# Side-chain swaps in a minibinder against 3-phosphoshikimate 1-carboxyvinyltransferase

A helical arginine, long and positively charged beside a run of leucines and alanines, marks the site examined here on 3-phosphoshikimate 1-carboxyvinyltransferase from Gammaproteobacteria. All structures and effects on binding were computed rather than measured.

Target sequence: MKFDGIPDVTTHRTRRGHREPARFESVSNRALLLAALARGTTVLTNLLDSDDVRHMLNALSALGVQYTLSADRTRCEVTGNGGPLRSAAALELFLGNAGTAMRPLAAALCLGSNDIVLTGEPRMKERPIGHLVDALRQGGAQIDYLEQENYPPLRLRGGFQGGNVEVDGSVSSQFLTRC

Starting minibinder, 70 residues: MKIKIEARSYDPDEDELYELTIERNDEDGGYVSISRYNLDDGTYSEVRAKLGKTNEITLEPDGSSTVIYN

Folding the sequences together gives this model.
């Protein structure tokens, strides 16, 4: 499948435009994570400058992802890892109240062999994450709740495989089981 | 390699499903994508990058994006 600059942009607003900042944060953080997982350079333009996005950038930097950010923080050139994100050492990543970073990072970090704690502000620890953790555990992810069941902080130790996958030629693919 | 991750938001305004996909192959290098599906209104958006290419992704406040492969 090829995307040539005409992705699905038919996102319809079913409510008055009060959801725009959350959507902008979500697409910004998803693009940053995707750029970190890609092989090669990804250039992001019109990146939102918000606390949530800054938490994602800090987390990626702590994970060893190299990026160059413009002075106004709206253009980011990311050198991707070309695969799962890994840390050489145990890390604790503080994500503030950035739910748009917490969930995608939790999923992505389960792909690599890691020992990562994802934590945040007290308000983050009140946001349930149990359905995501249950889905990840079905795929083999090793996840611990450090304080309260079904809530951050989480300790992620990789292990997600999703199922048996045969590769054409060289590299194992993982197939995820959906809830 | 194909990896799909499913997430669901419990904010009533953001009841969303997220999927992460990584596919690798020897011909075009494959791709990585992260998609969002809003279960309330049925809207879908995907951000995708080709592995092994320079990608240009422009982000929009409404949560959409445009990708150019170089």

Each design was made from the baseline, the best binder up to that point, and compared with it. The starting binder could not be placed on the target with confidence.

## 1. I3K/E6T

Binder Ile3 and Glu6, both in strand 1, had no reliable contacts to begin with. The I3K/E6T variant was predicted to be better able to bind and became the baseline. Lys3 found no steady partner, while Thr6 grazed target Phe160, Gly162 and Gly163. Removing an acid near this uncharged loop may have helped, but neither swap was tested alone.

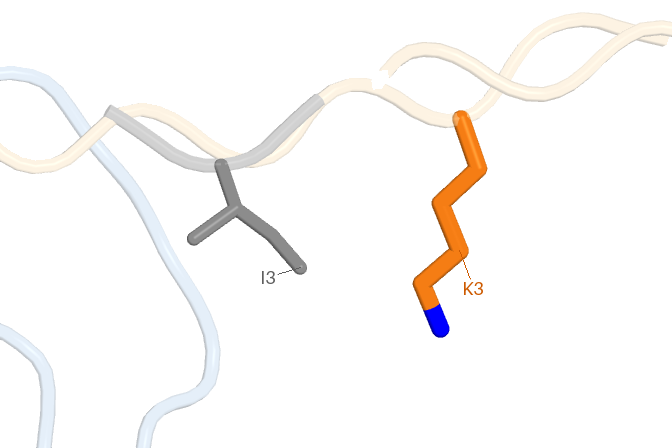
I3K, with the old binder laid onto the new pose, the old side chain gray, the new one orange and no target residue (otherwise blue) near enough to draw. These views use one predicted model apiece and draw its polar contacts as dashes; the description keeps to bonds found in a majority of the models.

## 2. E60Y

Binder Glu60, in strand 5, brushed target Phe24, Val27 and Asn46. Binding-wise, E60Y was modelled as improved, and it was carried forward. Tyr60 touched the same residues just as lightly. Elsewhere, binder Tyr10 gained packing on target His131, and binder Ile57 left target Ala31. A neutral ring may suit these largely nonpolar neighbours better than a carboxylate.

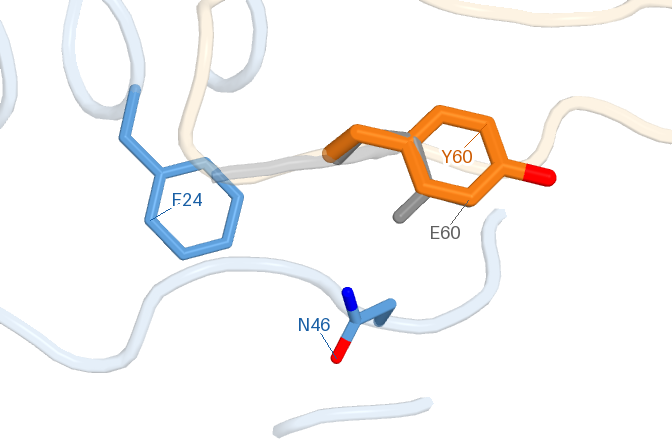
E60Y with target Phe24 and Asn46.

## 3. R8E

Binder Arg8, in strand 1, lightly touched target Ala135, Val165, Val167 and Phe175. The variant's predicted binding underperformed the baseline. Glu8 packed on target Leu176 and hydrogen-bonded to the Thr177 backbone. Binder Tyr18 gained target Arg30, but binder Ile5 came off target Leu111, a hydrophobic loss that may have outweighed the gains.

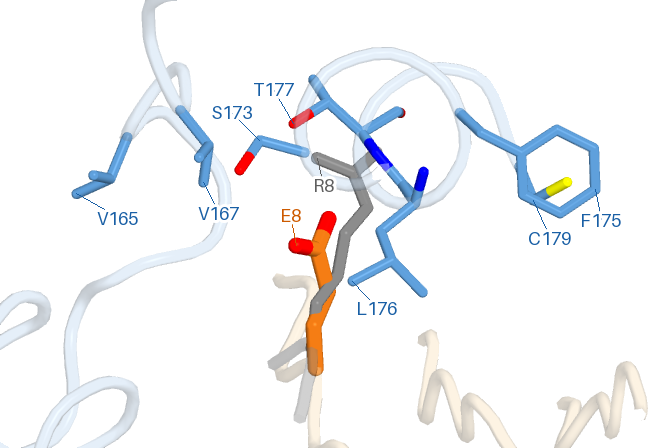
R8E with target Val165, Val167, Phe175, Leu176 and Thr177.

## 4. L20I/D40A/R48K

Binder Leu20, in strand 2, packed on target Ala107 and Ala108. The binder's loop residue Asp40 formed a salt bridge with target Arg19, and its Arg48, in strand 4, grazed target Leu34. The variant was expected to be less able to bind. Ile20 packed on target Pro104 instead, Ala40 lost the bridge, and Lys48 still skimmed Leu34. Binder Ala7 and Tyr10 also left target Phe160 and His131. Either lost charge pairing or altered packing could have been responsible.

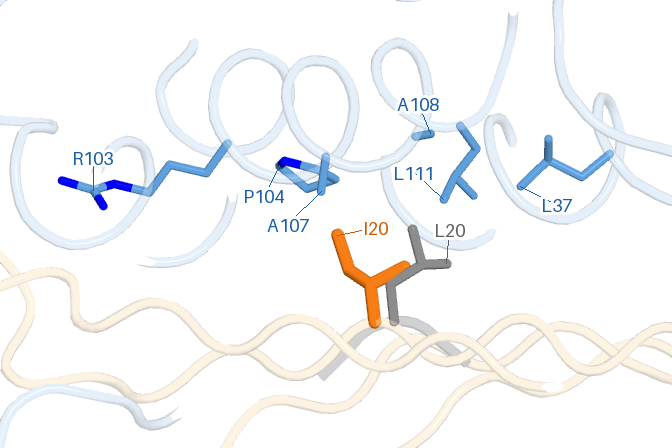
L20I with target Pro104, Ala107 and Ala108.

## 5. Y10L/P61L

Binder Tyr10, in strand 1, rested on target His131 and Val167, and the binder's loop residue Pro61 on target Phe24. Predicted binding was severely impaired. No reliable pose remained, so new contacts could not be assigned. Losing the aromatic ring, the proline's rigidity or both may have been the cause.

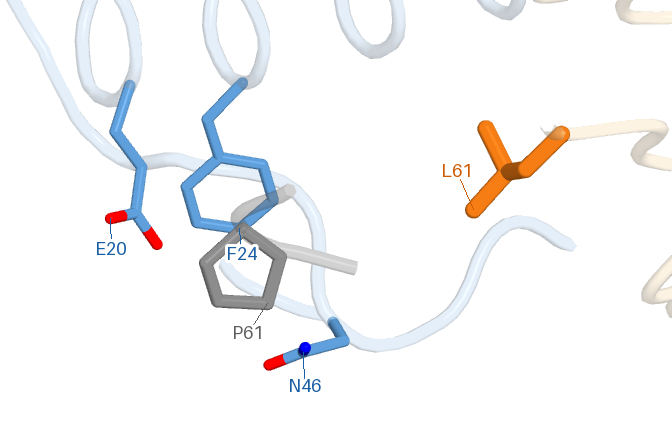
P61L, laid onto the earlier pose, with target Glu20, Phe24 and Asn46.

## 6. L17Q/D40S/D41E

Binder Leu17, in strand 2, packed on target Phe175. In a binder loop, Asp40 paired with target Arg19, and Asp41 with Arg19 and Arg23. The variant's computed binding fell far below the baseline. Gln17 only brushed target Leu176, Ser40 had no steady partner, and Glu41 kept the Arg23 bridge while packing on Arg19. Binder Ile5 and Tyr10 lost target Leu111 and His131. Hydrophobic and ionic losses plausibly combined.

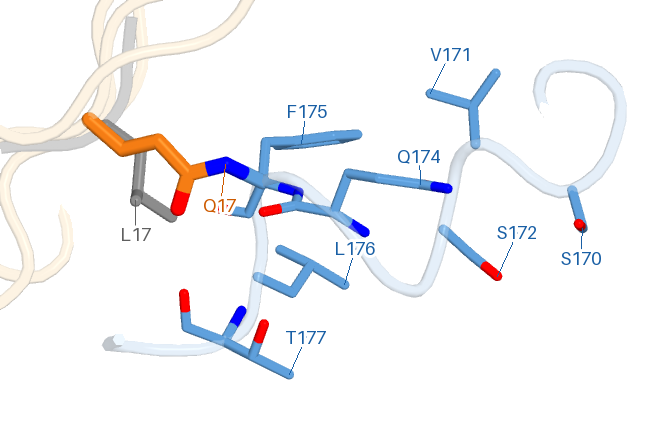
L17Q with target Gln174, Phe175 and Leu176.

## 7. R24Y

Binder Arg24, in strand 2, hydrogen-bonded to the backbone of target Gly82. The swap was predicted to leave the binder less able to bind. Tyr24 made no lasting contact, and binder Ala7, Ile34 and Leu51 lost their holds on target Phe160, Leu34 and Arg39, respectively. In this pose, the ring apparently could not replace the flexible arginine.

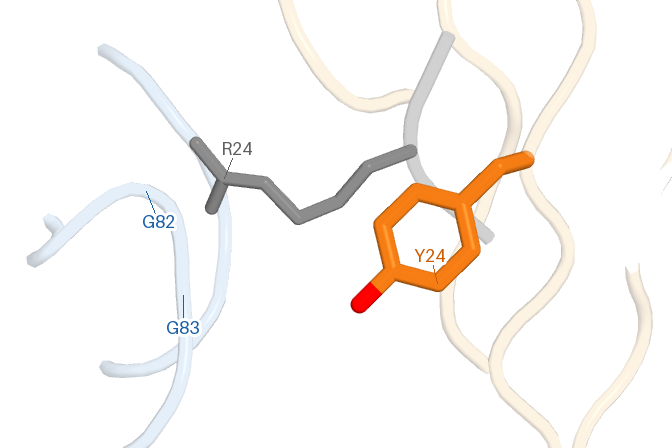
R24Y with target Gly82 and Gly83.

## 8. L17Y/L39F/G63D

Binder Leu17 lay against target Phe175, and the binder's loop residue Leu39 grazed target Ser172. Binder Gly63, in strand 6, skimmed target Arg23, Phe24, Val27 and Arg30. Modelled binding was greatly impaired, and the variant could not be confidently placed. All three swaps added bulk, so crowding was a possible cause, though none could be singled out.

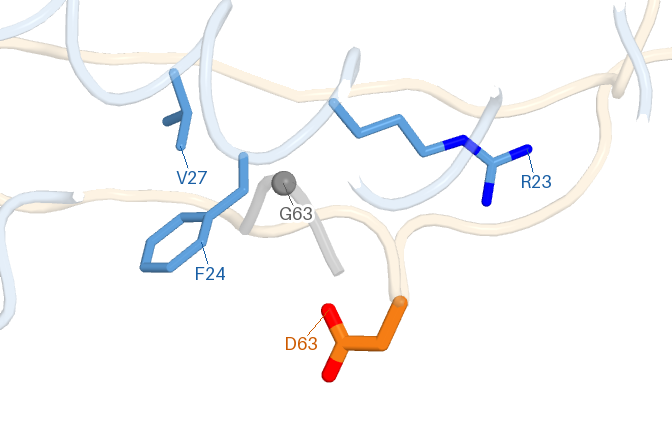
G63D, laid onto the earlier pose, with target Arg23, Phe24 and Val27.

## 9. L59I

Binder Leu59, in strand 5, packed on target Val27, Ser28, Ala31 and Leu47, while its backbone hydrogen-bonded to Thr45 and Asn46. The variant's predicted binding roughly paralleled the baseline, which was retained. Ile59 kept all these contacts and added target Phe24, suggesting that the pocket accepted either aliphatic shape.

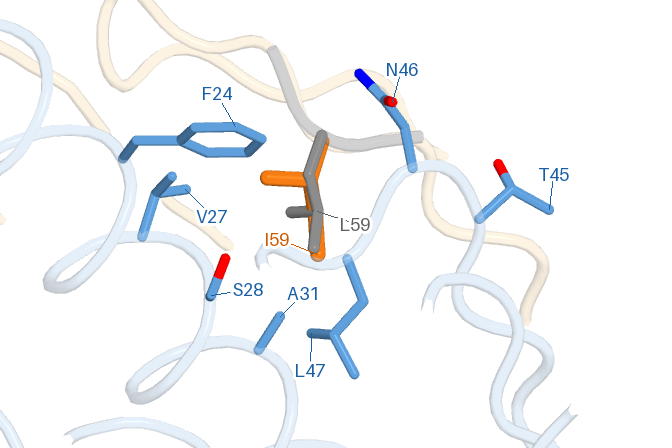
L59I with target Phe24, Val27, Ser28, Ala31 and Leu47.

## 10. S64D

Binder Ser64, in strand 6, made only glancing contact with target Val27. The S64D variant was expected to be far less able to bind, and no dependable pose emerged. A charge near the nonpolar valine may have been costly, but so light a contact did not explain the size of the effect.

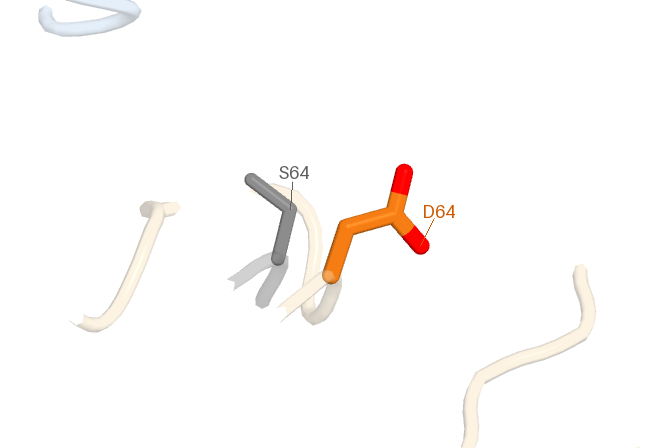
S64D, with no target residue close enough to be drawn.

## 11. I57L

Binder Ile57, in strand 5, packed on target Thr42 and Leu44 and paired backbones with Val43 and Thr45. Binding-wise, I57L was predicted to be heavily impaired. Leu57 kept the pairing and the Leu44 contact but lost Thr42, and binder Ile5 left target Leu111. Isoleucine's β-branched shape favors strands and probably fitted this junction better.

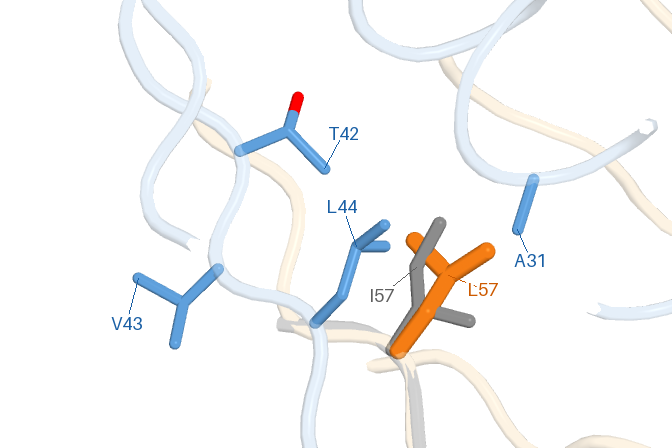
I57L with target Thr42, Val43 and Leu44.

## 12. R8F/R24Y/Y60S

Binder Arg8 brushed target Ala135, Val165, Val167 and Phe175, binder Arg24 bonded to the target's Gly82 backbone, and binder Tyr60 grazed target Phe24, Val27 and Asn46. Computed binding underperformed the baseline by a wide margin, with no trustworthy pose. R24Y alone had been unfavorable, and the other swaps may have compounded the loss.

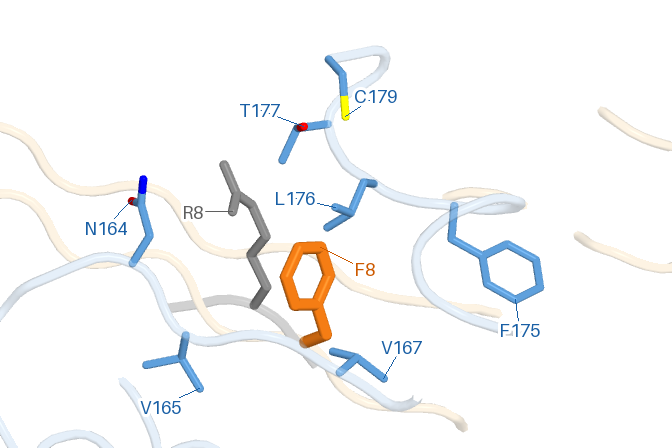
R8F with target Val165, Val167, Phe175 and Leu176.

## 13. T6Y/R24Y/R36E

Binder Thr6 skimmed target Phe160 and Gly163, and binder Arg24 bonded to the target's Gly82 backbone. Binder Arg36, in strand 3, packed on target Arg30. The variant was predicted to be far better able to bind and became the baseline.

The pose shifted. Tyr6 had no steady partner, but Tyr24 now packed on target Leu37 and Gly83 and hydrogen-bonded to the Gly82 and Gly83 backbones. Glu36 packed on target Arg30, hydrogen-bonded to Ser26 and formed a salt bridge with Arg103. Binder Ile5, Tyr18 and Val32 gained packing, while Ala7, Ser9 and Asp11 lost some. Removing a positive charge from among target arginines may have allowed a pose that suited Tyr24, although the swaps' contributions were not separated.

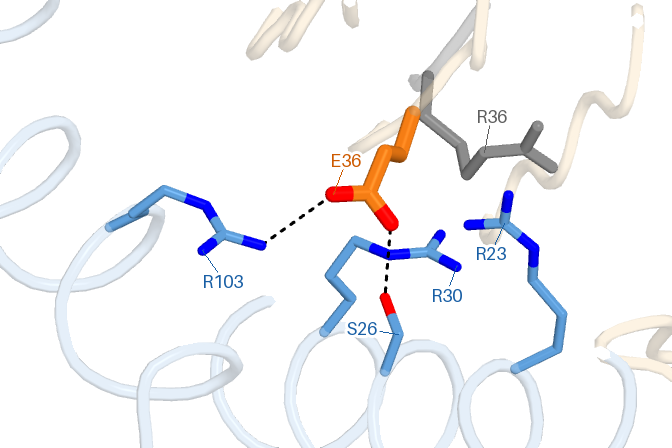
R36E with target Arg23, Ser26, Arg30 and Arg103.

## 14. R48I

Binder Arg48 lay at the fringe of target Leu34. Modelled binding improved, and the swap was kept. Ile48 touched Leu34 just as lightly, but the pose moved again, bringing binder Tyr10, Asp11 and Pro12 onto target Pro128, Arg103 and Arg127, respectively. The benefit seemed indirect, perhaps from shedding a positive charge that lysine had preserved in design 4.

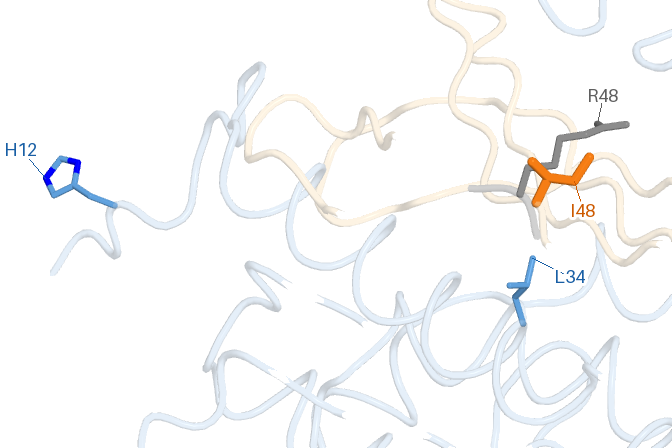
R48I with target His12 and Leu34.

## 15. D41G

Binder Asp41 formed a salt bridge with target Arg23. The variant's predicted binding fell well short of the baseline. Gly41 had no steady contact, and binder Glu14 lost target Ala22 while Tyr18 lost its hydrogen bond to target Arg103. A new bridge from binder Asp11 to target Arg127 did not compensate. The acid probably anchored this loop, which glycine may also have loosened.

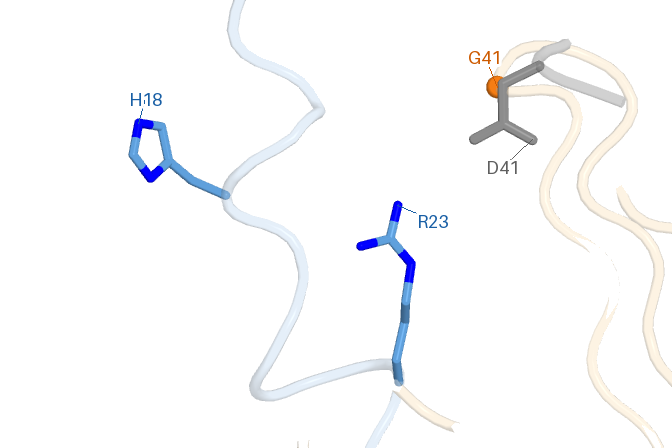
D41G with target His18 and Arg23.

## 16. E36W

Binder Glu36 hydrogen-bonded to target Ser26 and by now both packed on and formed a salt bridge with Arg30. The E36W variant was expected to be about as able to bind, so the baseline stood. Trp36 kept only the Arg30 packing. Binder Arg8 and Ser9 gained contacts as Ile5, Tyr10 and Pro12 lost some. An acid thus appeared dispensable here, possibly because an indole can also lie favorably against arginine.

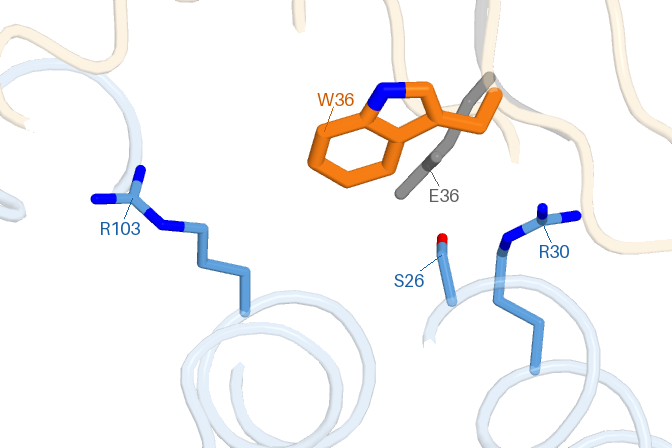
E36W with target Ser26, Arg30 and Arg103.

## What the predictions favor

Design 14 was the best overall, with a confidently modelled interface and far better predicted binding than the start. It carried I3K/E6Y/R24Y/R36E/R48I/E60Y.

Final sequence: MKKKIYARSYDPDEDELYELTIEYNDEDGGYVSISEYNLDDGTYSEVIAKLGKTNEITLYPDGSSTVIYN

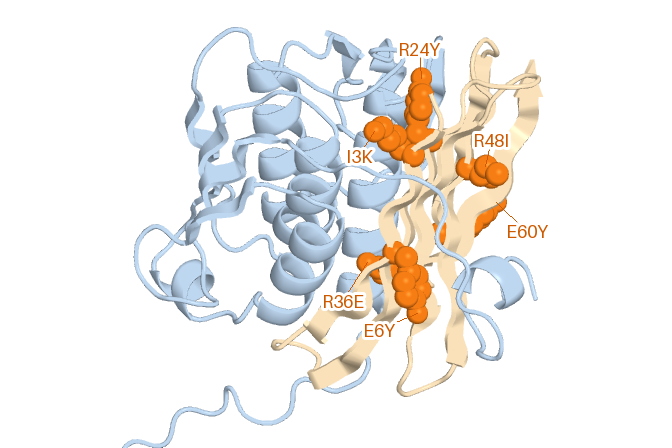
The whole final complex, with the target pale blue, the binder pale orange and side chains that differ from the start as orange spheres.

The predictions favored a binder whose strand 5 paired with the target's Thr41–Thr45 strand, with isoleucine at binder position 57 and leucine or isoleucine at 59. Nonpolar side chains covered the neighbouring surface: binder Ile5 and Ile22 around target Ala107, and binder Val32, Ile34 and Val47 around target Leu34. Tyrosine at binder position 60 and isoleucine at 48 were preferred to the original charged residues, whereas Tyr24 engaged the target's Gly82 loop only after the pose shifted.

The target's arginines were met by acids, with binder Asp41 on Arg23, Asp11 on Arg103, Asp13 on Arg127 and Glu46 on Arg178. Opposite target Arg30, binder position 36 accepted glutamate or tryptophan. Acids were not welcome everywhere, however: the predictions argued against Glu8 and Asp64 in the binder, as well as against removing Asp41 or replacing Ile57 with leucine.